Designing a nanobody against a Paramecium autophagy-related protein

Let's begin with an aspartate. It sits on a helix of our target, an autophagy-related protein from Paramecium, and it is where the starting nanobody's binding loops meet: CDR1, CDR2 and CDR3 each hydrogen-bond to it. Every structure and binding outcome here comes from computation, not from experiment.

Here is the target: MNAQTKSSFKERHTLEERIKLYQTKQLAYPSKILIILEQFIDSSSTSQLQQQHIIKRCAADPEQLMVTFEGDISLLFKKKIPKAQHISLFFFINNVLPQKDQTMGQLQKKMQDQEDGFLYIQVKSLETLGSL

And here is the starting binder: EVQVVESGGGLVQPGGSLRLSCAASGFTASNPPSDFAWYRQAPGNQHERVAIIASDGIAAYRDSVKGRFTISRDNAKNTGYLQMNSLKSEDTAVYYCATSTPVRLGGPPSSRYWGQGTQVTVSS

Folding the sequences together gives this model.
Amino acid sequence: MNAQTKSSFKERHTLEERIKLYQTKQLAYPSKILIILEQFIDSSSTSQLQQQHIIKRCAADPEQLMVTFEGDISLLFKKKIPKAQHISLFFFINNVLPQKDQTMGQLQKKMQDQEDGFLYIQVKSLETLGSL
Amino acid sequence: EVQVVESGGGLVQPGGSLRLSCAASGFTASNPPSDFAWYRQAPGNQHERVAIIASDGIAAYRDSVKGRFTISRDNAKNTGYLQMNSLKSEDTAVYYCATSTPVRLGGPPSSRYWGQGTQVTVSS
């Protein structure tokens, strides 16, 4: 029986695989910002189960602001997860909350992965950050 | 075919008001407009972002227009609006609307579409 992986994108793929994927997508979408979106499921109902780490790929226009990217993702989460309508979503890049008025292109320049080129964005769905 | 069309520009005296509209067509119900953004360009200057409203309704403004301009959207009509109050001569510019298809997970990338511009002139 294999250990069930609750793994990040970097844990699922070797560096060589990630570089190849980035290059393939860059050829297909040469002017777009290539994003690895990692969704963390953190709720009391999952505290007794294995934590799930959902990974999606997307591509954004370089002129899109972080605030509007967050809006697009939030609407998708609310459609897929009805409970998410009352859950705040927080978006992290390299463990920081980015300034909402930065473009995706600016964020790529500052914060893209130094080895594979992707912009990694972590989405955390907590009911409140103050409820520790 | 996606189209973005601005309207509502014109000549106005200082202190006056104008309301710009941005009609977005060619979007599908499953792929509605993401953001609406207003940019402006005066002759000899670069484009500058004036205001933006996200798909979830969060708005942001350039500092020089805060408190005077209000961005809004009507999602049923796929239309964005810029209410411009207390206009000053330095607000004179061509105003452009931009909107995007939304970011899709695992789908094709979002694309940004621009209108042709509408002239706003603030002059005595």
């Amino acid at each position: 029986m294999n250990a069930q992986t609750k793994s990040s994108f970097k844990e699922r793929h070797t560096l060589e695989e990630r570089i190849k994927l980035y290059q393939t997508k860059q050829l297909a979408y040469p002017s777009k910002i290539l994003i690895i979106l990692e969704q963390f499921i953190d709720s009391s109902s999952t505290s007794q189960l294995q934590q799930q780490h959902i990974i999606k790929r997307c591509a954004a226009d370089p002129e899109q602001l972080m605030v509007t990217f967050e809006g697009d993702i939030s609407l998708l989460f609310k459609k897929k997860i009805p409970k998410a309508q009352h859950i705040s979503l927080f978006f992290f890049i390299n463990n920081v909350l980015p300034q909402k008025d930065q473009t995706m292109g600016q964020l790529q320049k500052k914060m893209q992965d130094q080895e594979d080129g992707f912009l990694y964005i972590q989405v955390k769905s907590l009911e409140t950050l103050g409820s520790l | 075919e996606v189209q973005v069309v601005e309207s509502g520009g014109g000549l106005v005296q200082p202190g006056g008001s104008l309301r710009l509209s941005c009609a977005a067509s060619g979007f599908t119900a499953s792929n509605p407009p993401s953001d609406f953004a207003w940019y402006r360009q005066a002759p000899g200057n670069q484009h500058e972002r004036v205001a933006i409203i996200a798909s979830d309704g969060i708005a942001a403004y350039r500092d020089s227009v805060k408190g005077r301009f209000t961005i809004s959207r009507d999602n049923a009509k796929n239309t964005g609006y810029l209410q411009m109050n207390s206009l000053k001569s330095e607000d004179t510019a061509v105003y452009y609307c931009a909107t995007s298809t939304p970011v899709r997970l695992g789908g094709p990338p979002s694309s940004r579409y621009w209108g042709q511009g509408t002239q706003v002139t603030v002059s005595s």

We number straight along each chain, without an antibody scheme, which makes that target aspartate D72. Each mutant is compared with the baseline, the best design so far.

1. The predicted effect of P102H/L105Q is that binding gets much weaker. In the baseline's CDR3, P102 only grazes target D72, while L105 rests against target K56, C58 and L76. The mutant cannot be placed reliably on the target. A polar glutamine may suit that largely greasy patch poorly, though the lost proline could also matter.

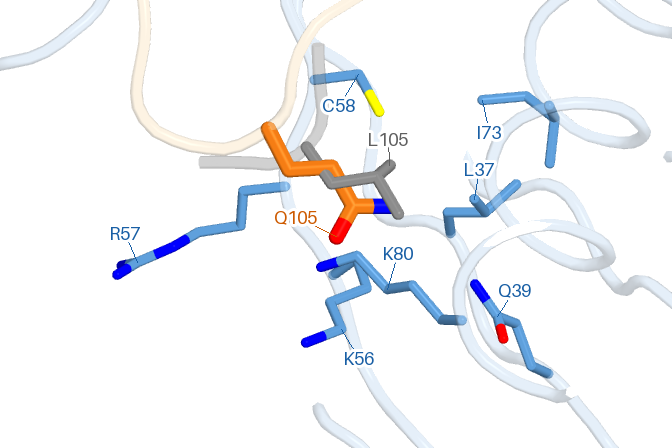
L105Q, with the old side chain in gray, the new one in orange, and target residues including K56, R57, C58 and I73 in blue. Dashes in these pictures mark polar contacts in a single prediction; the description keeps to bonds found in a majority of the models.

2. P109E/S110Y probably impairs binding severely. Further along CDR3, P109 lies against target Y29, K32 and A59, and the S110 backbone hydrogen-bonds to target K32 and the backbone of target A59. No dependable complex emerges for the mutant, so we can only infer that this close approach tolerates charge or bulk badly.

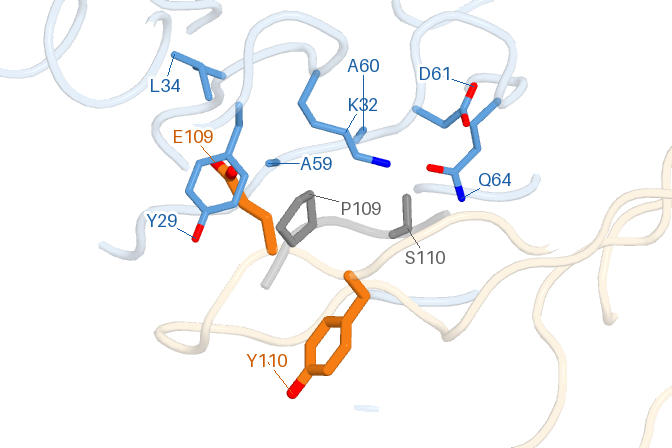
P109E/S110Y beside target Y29, K32, A59, D61 and Q64.

3. Here's what R104S/R112N does to this binder: it sharply lowers predicted affinity. Both arginines belong to CDR3, where R104 brushes target R57 and C58, and R112 leans on target D61. Removing a positive charge beside that aspartate could be costly, but the mutant's position is too uncertain to tell us.

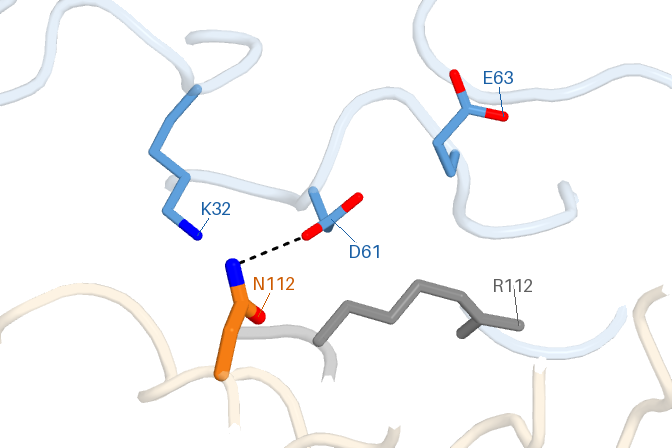
R112N beside target K32, D61 and E63.

4. Mutant D35R/V103S is predicted to be strongly affinity-lowering. In the baseline, CDR1's D35 touches target T68. CDR3's V103 nestles against target C58, F69 and D72, and its backbone hydrogen-bonds to that aspartate. The mutant has no convincing placement. Serine plausibly offers too little nonpolar surface, although the new arginine may share the blame.

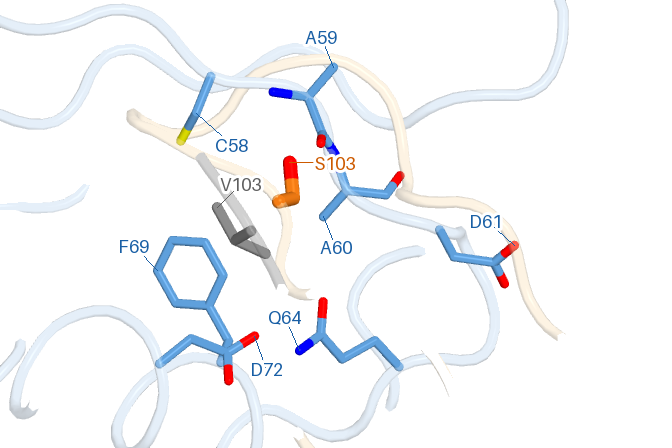
V103S, with the mutant laid onto the earlier design's pose, near target C58, F69 and D72.

5. With S110K, computed binding comes out weaker than for the baseline. The serine's hydrogen bonds to target K32 and A59 use its backbone, which lysine also has, yet the complex becomes uncertain. So the side chain appears to matter too. Perhaps lysine is too long here, or its charge is unwelcome near target K32.

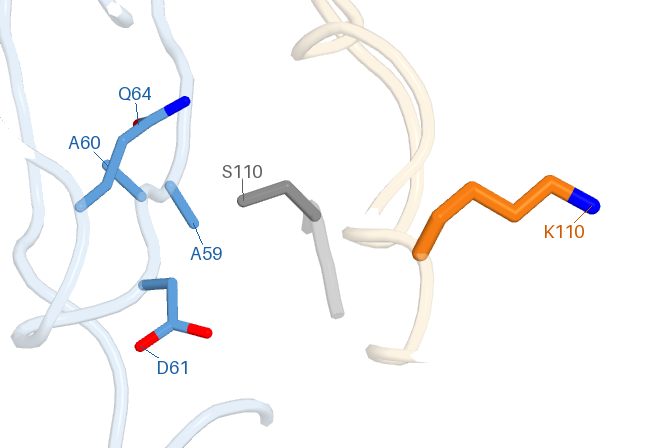
S110K beside target A59, A60, D61 and Q64.

6. Adding A29P/S100L to the binder is expected to make binding tighter. Position 29 in CDR1 makes no lasting contact before or after. In CDR3, S100 had none either, but leucine reaches target D61 and Q64. Binder R112 gains a salt bridge with target D61, and framework R49 trades its contact with target L65 for a hydrogen bond to the target's E63 backbone. Binder D35 and I52 let go of target T68. Leucine's added surface is a plausible cause, though proline might help by stiffening its loop. We carry both replacements forward.

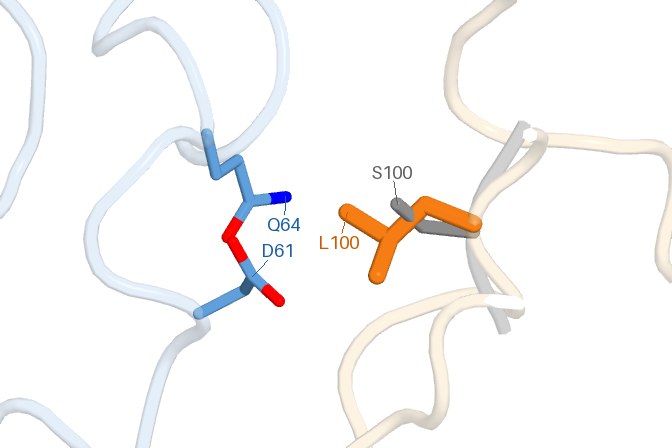
S100L beside target D61 and Q64.

7. The predicted effect of A60L/S111Q is that binding gets stronger. Neither original residue holds steady contact with the target. Now L60 in CDR2 reaches target D101, and Q111 in CDR3 skims target K32 and D61. Binder D35 and R49 return to target T68 and L65, and binder V103 picks up target A60, while the recently gained R49 hydrogen bond and R112 salt bridge disappear. Longer side chains may be widening the interface, though we cannot divide the credit. Both join the baseline.

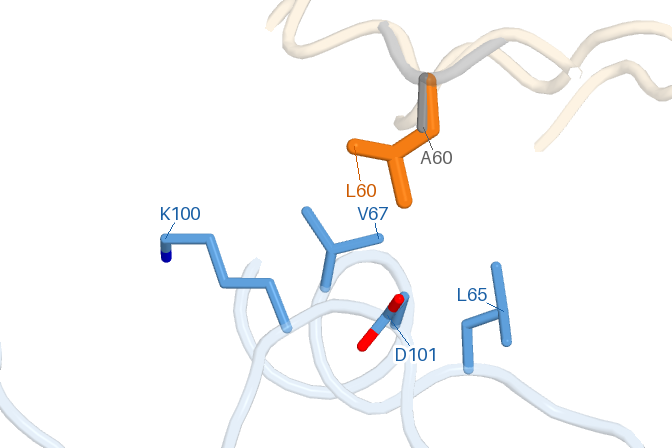
A60L, with the old binder laid onto the new pose, near target L65, V67, K100 and D101.

8. G106E probably makes little difference to binding. This CDR3 position keeps its backbone hydrogen bond to the backbone of target R57. Glutamate adds contact with target K56 and R57, along with a salt bridge and further hydrogen bonding to R57, and binder S34 bonds to target Q64. Why no gain? The contacts don't say, although exposed salt bridges often barely repay the cost of shedding water. We keep glycine.

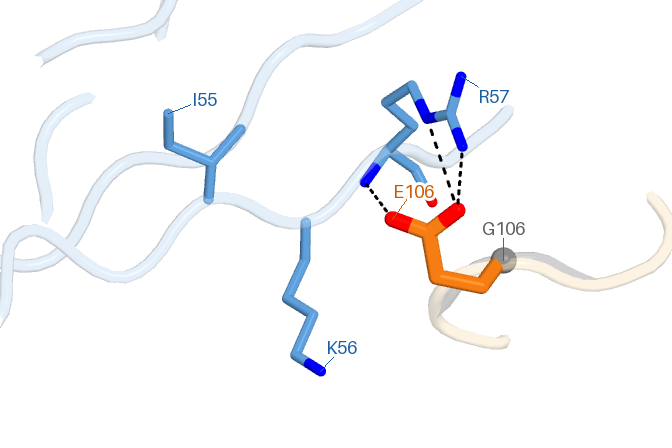
G106E beside target I55, K56 and R57.

9. Here's what S34T/S55Y is expected to do: it greatly lowers affinity. In CDR1, threonine keeps serine's hydrogen bond to target D72 and presses against target T68 and D72. In CDR2, S55 by now scarcely meets target G71, whereas tyrosine reaches target L75. But binder V103 loses target A60, and binder S110 loses its hydrogen bonds to the target backbone at A59 and D61. Extra bulk along the helix may be levering CDR3 out of place.

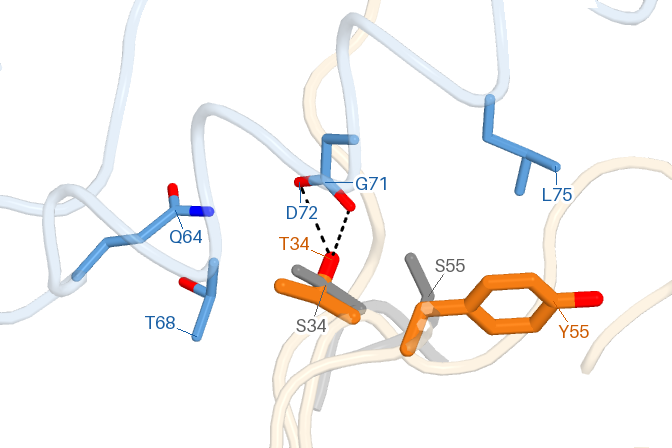
S34T/S55Y beside target T68, G71, D72 and L75.

10. Mutant L100W/R104Y is modelled as strongly affinity-lowering. L100 rested on target Q64, whereas tryptophan lies against target D61 and hydrogen-bonds to it. Position 104 stays marginal either way. Binder R112 gains target E63, but binder V103 loses target A60, and binder S110 loses its bonds to target Q64 and the D61 backbone. Crowding by the large indole is a reasonable suspicion, without clearing the tyrosine.

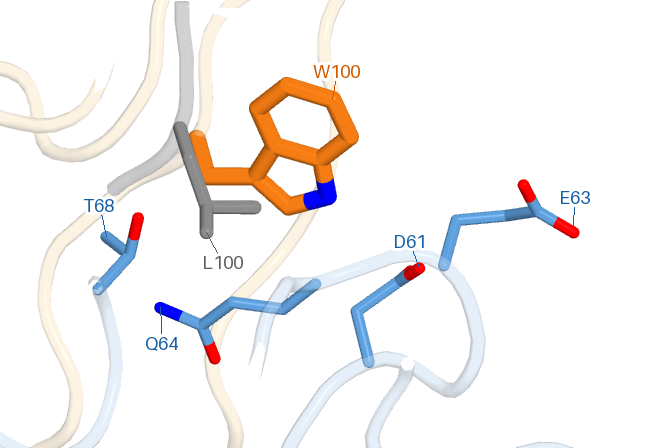
L100W beside target D61, E63, Q64 and T68.

11. With R104L/P109M, predicted binding comes out far weaker than for the baseline. Leucine gives up arginine's faint contact with target R57 and C58. Methionine keeps proline's partners, target Y29, K32 and A59, and binder L105 even gains target I73. However, binder S110 loses its hydrogen bonds to target Q64 and the A59 backbone. Proline may hold its neighbour in position, or R104 may matter more than its contacts suggest.

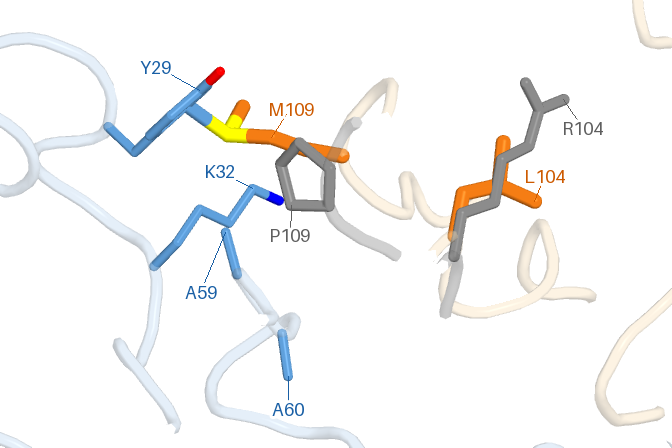
R104L/P109M with target Y29, K32, A59 and A60.

12. Adding D35Y should leave predicted binding about the same. Aspartate and tyrosine both lean on target T68, suggesting that this CDR1 position does not need a charge. Binder S34 gains a hydrogen bond to target Q64, while binder V103 loses target A60 and binder S110 loses its bonds to the target backbone at A59 and D61. Notice that these same losses accompany S34T/S55Y, so they cannot fully explain that mutant's drop. The baseline stays.

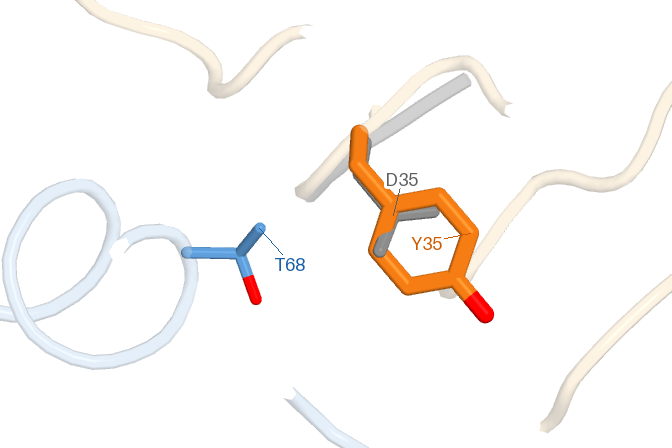
D35Y beside target T68.

13. The expected effect of D56S is that binding gets stronger. Neither residue at this CDR2 position touches the target consistently. The gains appear in CDR1, where N31 hydrogen-bonds to target K79, and S34 to target Q64 and the backbone of target T68. Removing a negative charge near the helix bearing target D72 may let the binder settle better, but that is an inference. We carry the serine forward.

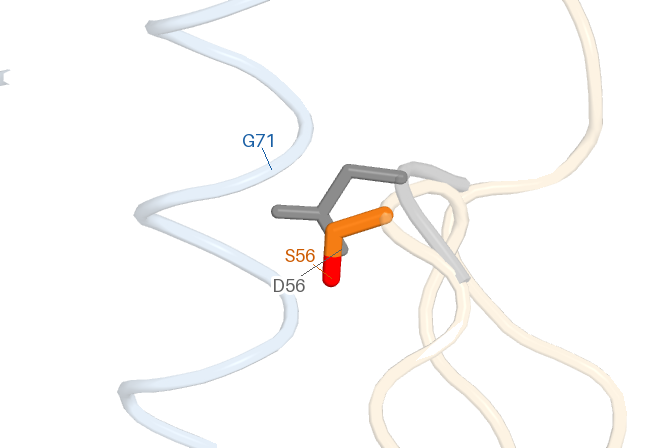
D56S near target G71.

14. A54G/P109T probably impairs binding a great deal. In CDR2, A54 sits against target V67 and T68, while glycine hardly reaches T68. In CDR3, threonine keeps target Y29 and K32 but misses target A59. Binder N31 and S34 also lose their hydrogen bonds to target K79 and T68, respectively. Both replacements remove nonpolar surface and could loosen a loop, so either may be responsible.

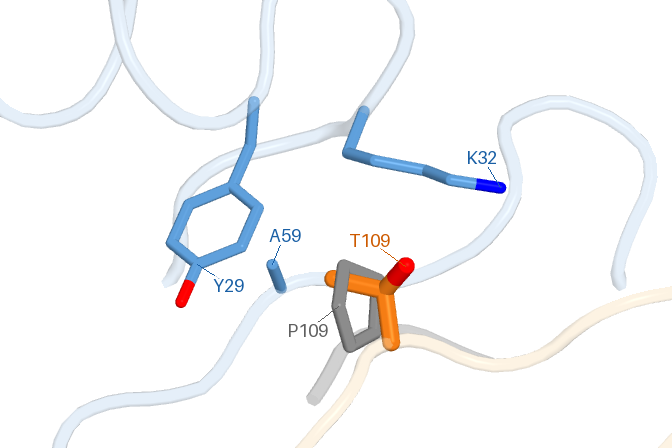
P109T beside target Y29, K32 and A59.

15. Here's what N31Y/V103D does to this binder: it lowers computed affinity steeply. In CDR1, tyrosine exchanges the hydrogen bond to target K79 for contact with target L76. In CDR3, aspartate abandons valine's place against target C58, F69 and D72, bonding instead to the target's A59 backbone. Binder S34 loses its bonds to target Q64 and T68. New contacts from binder L60, L105 and R112 to target L65, I73 and D61 do not compensate. A carboxylate seems ill suited between a phenylalanine and another acid, though its effect is not isolated.

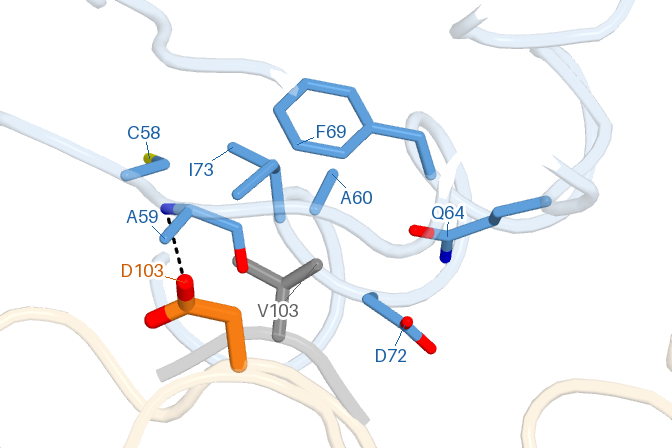
V103D beside target C58, A59, F69 and D72.

The best design therefore carries A29P/D56S/A60L/S100L/S111Q, and it is predicted to bind far better than the starting nanobody.

Here is its sequence: EVQVVESGGGLVQPGGSLRLSCAASGFTPSNPPSDFAWYRQAPGNQHERVAIIASSGIALYRDSVKGRFTISRDNAKNTGYLQMNSLKSEDTAVYYCATLTPVRLGGPPSQRYWGQGTQVTVSS

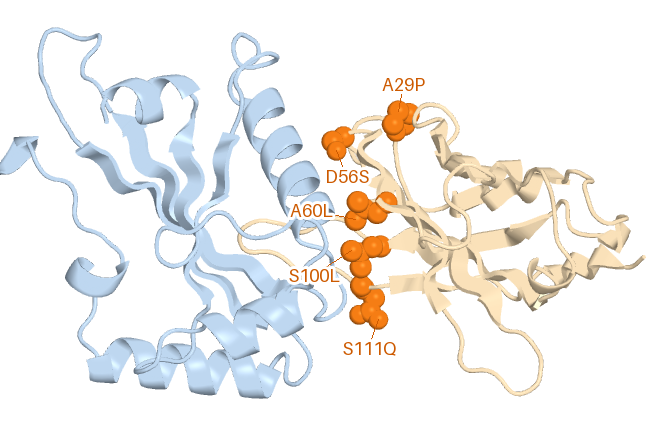
The whole final complex, with the target in pale blue, the binder in pale orange, and side chains that differ from the start as orange spheres.

So what does this target want? The predictions favor a CDR3 with nonpolar anchors: V103 against target C58 and F69, L105 against target K56, C58 and L76, and P109 against target Y29, K32 and A59. Binder G106 and S110 pair their backbones with the target strand at R57 and A59, and a small serine is preferred to lysine at 110. Along the target helix, the favored design uses small or polar binder residues: S34 bonds to target Q64, T68 and D72, N31 bonds to target K79, and A54 fits against target V67 and T68.

Around that core, the predictions favor serine over aspartate at binder position 56. They also favor leucines at binder positions 60 and 100, reaching target D101 and Q64, though each arrives with a companion replacement. Glutamate at 106 and tyrosine at 35 are tolerated without expected benefit.

The remaining warnings come from paired replacements, so treat them as provisional. On the binder, avoid polar or charged residues at 103 and 105, replacing P109, stripping out the CDR3 arginines, and adding further bulk at 34, 55 or 100.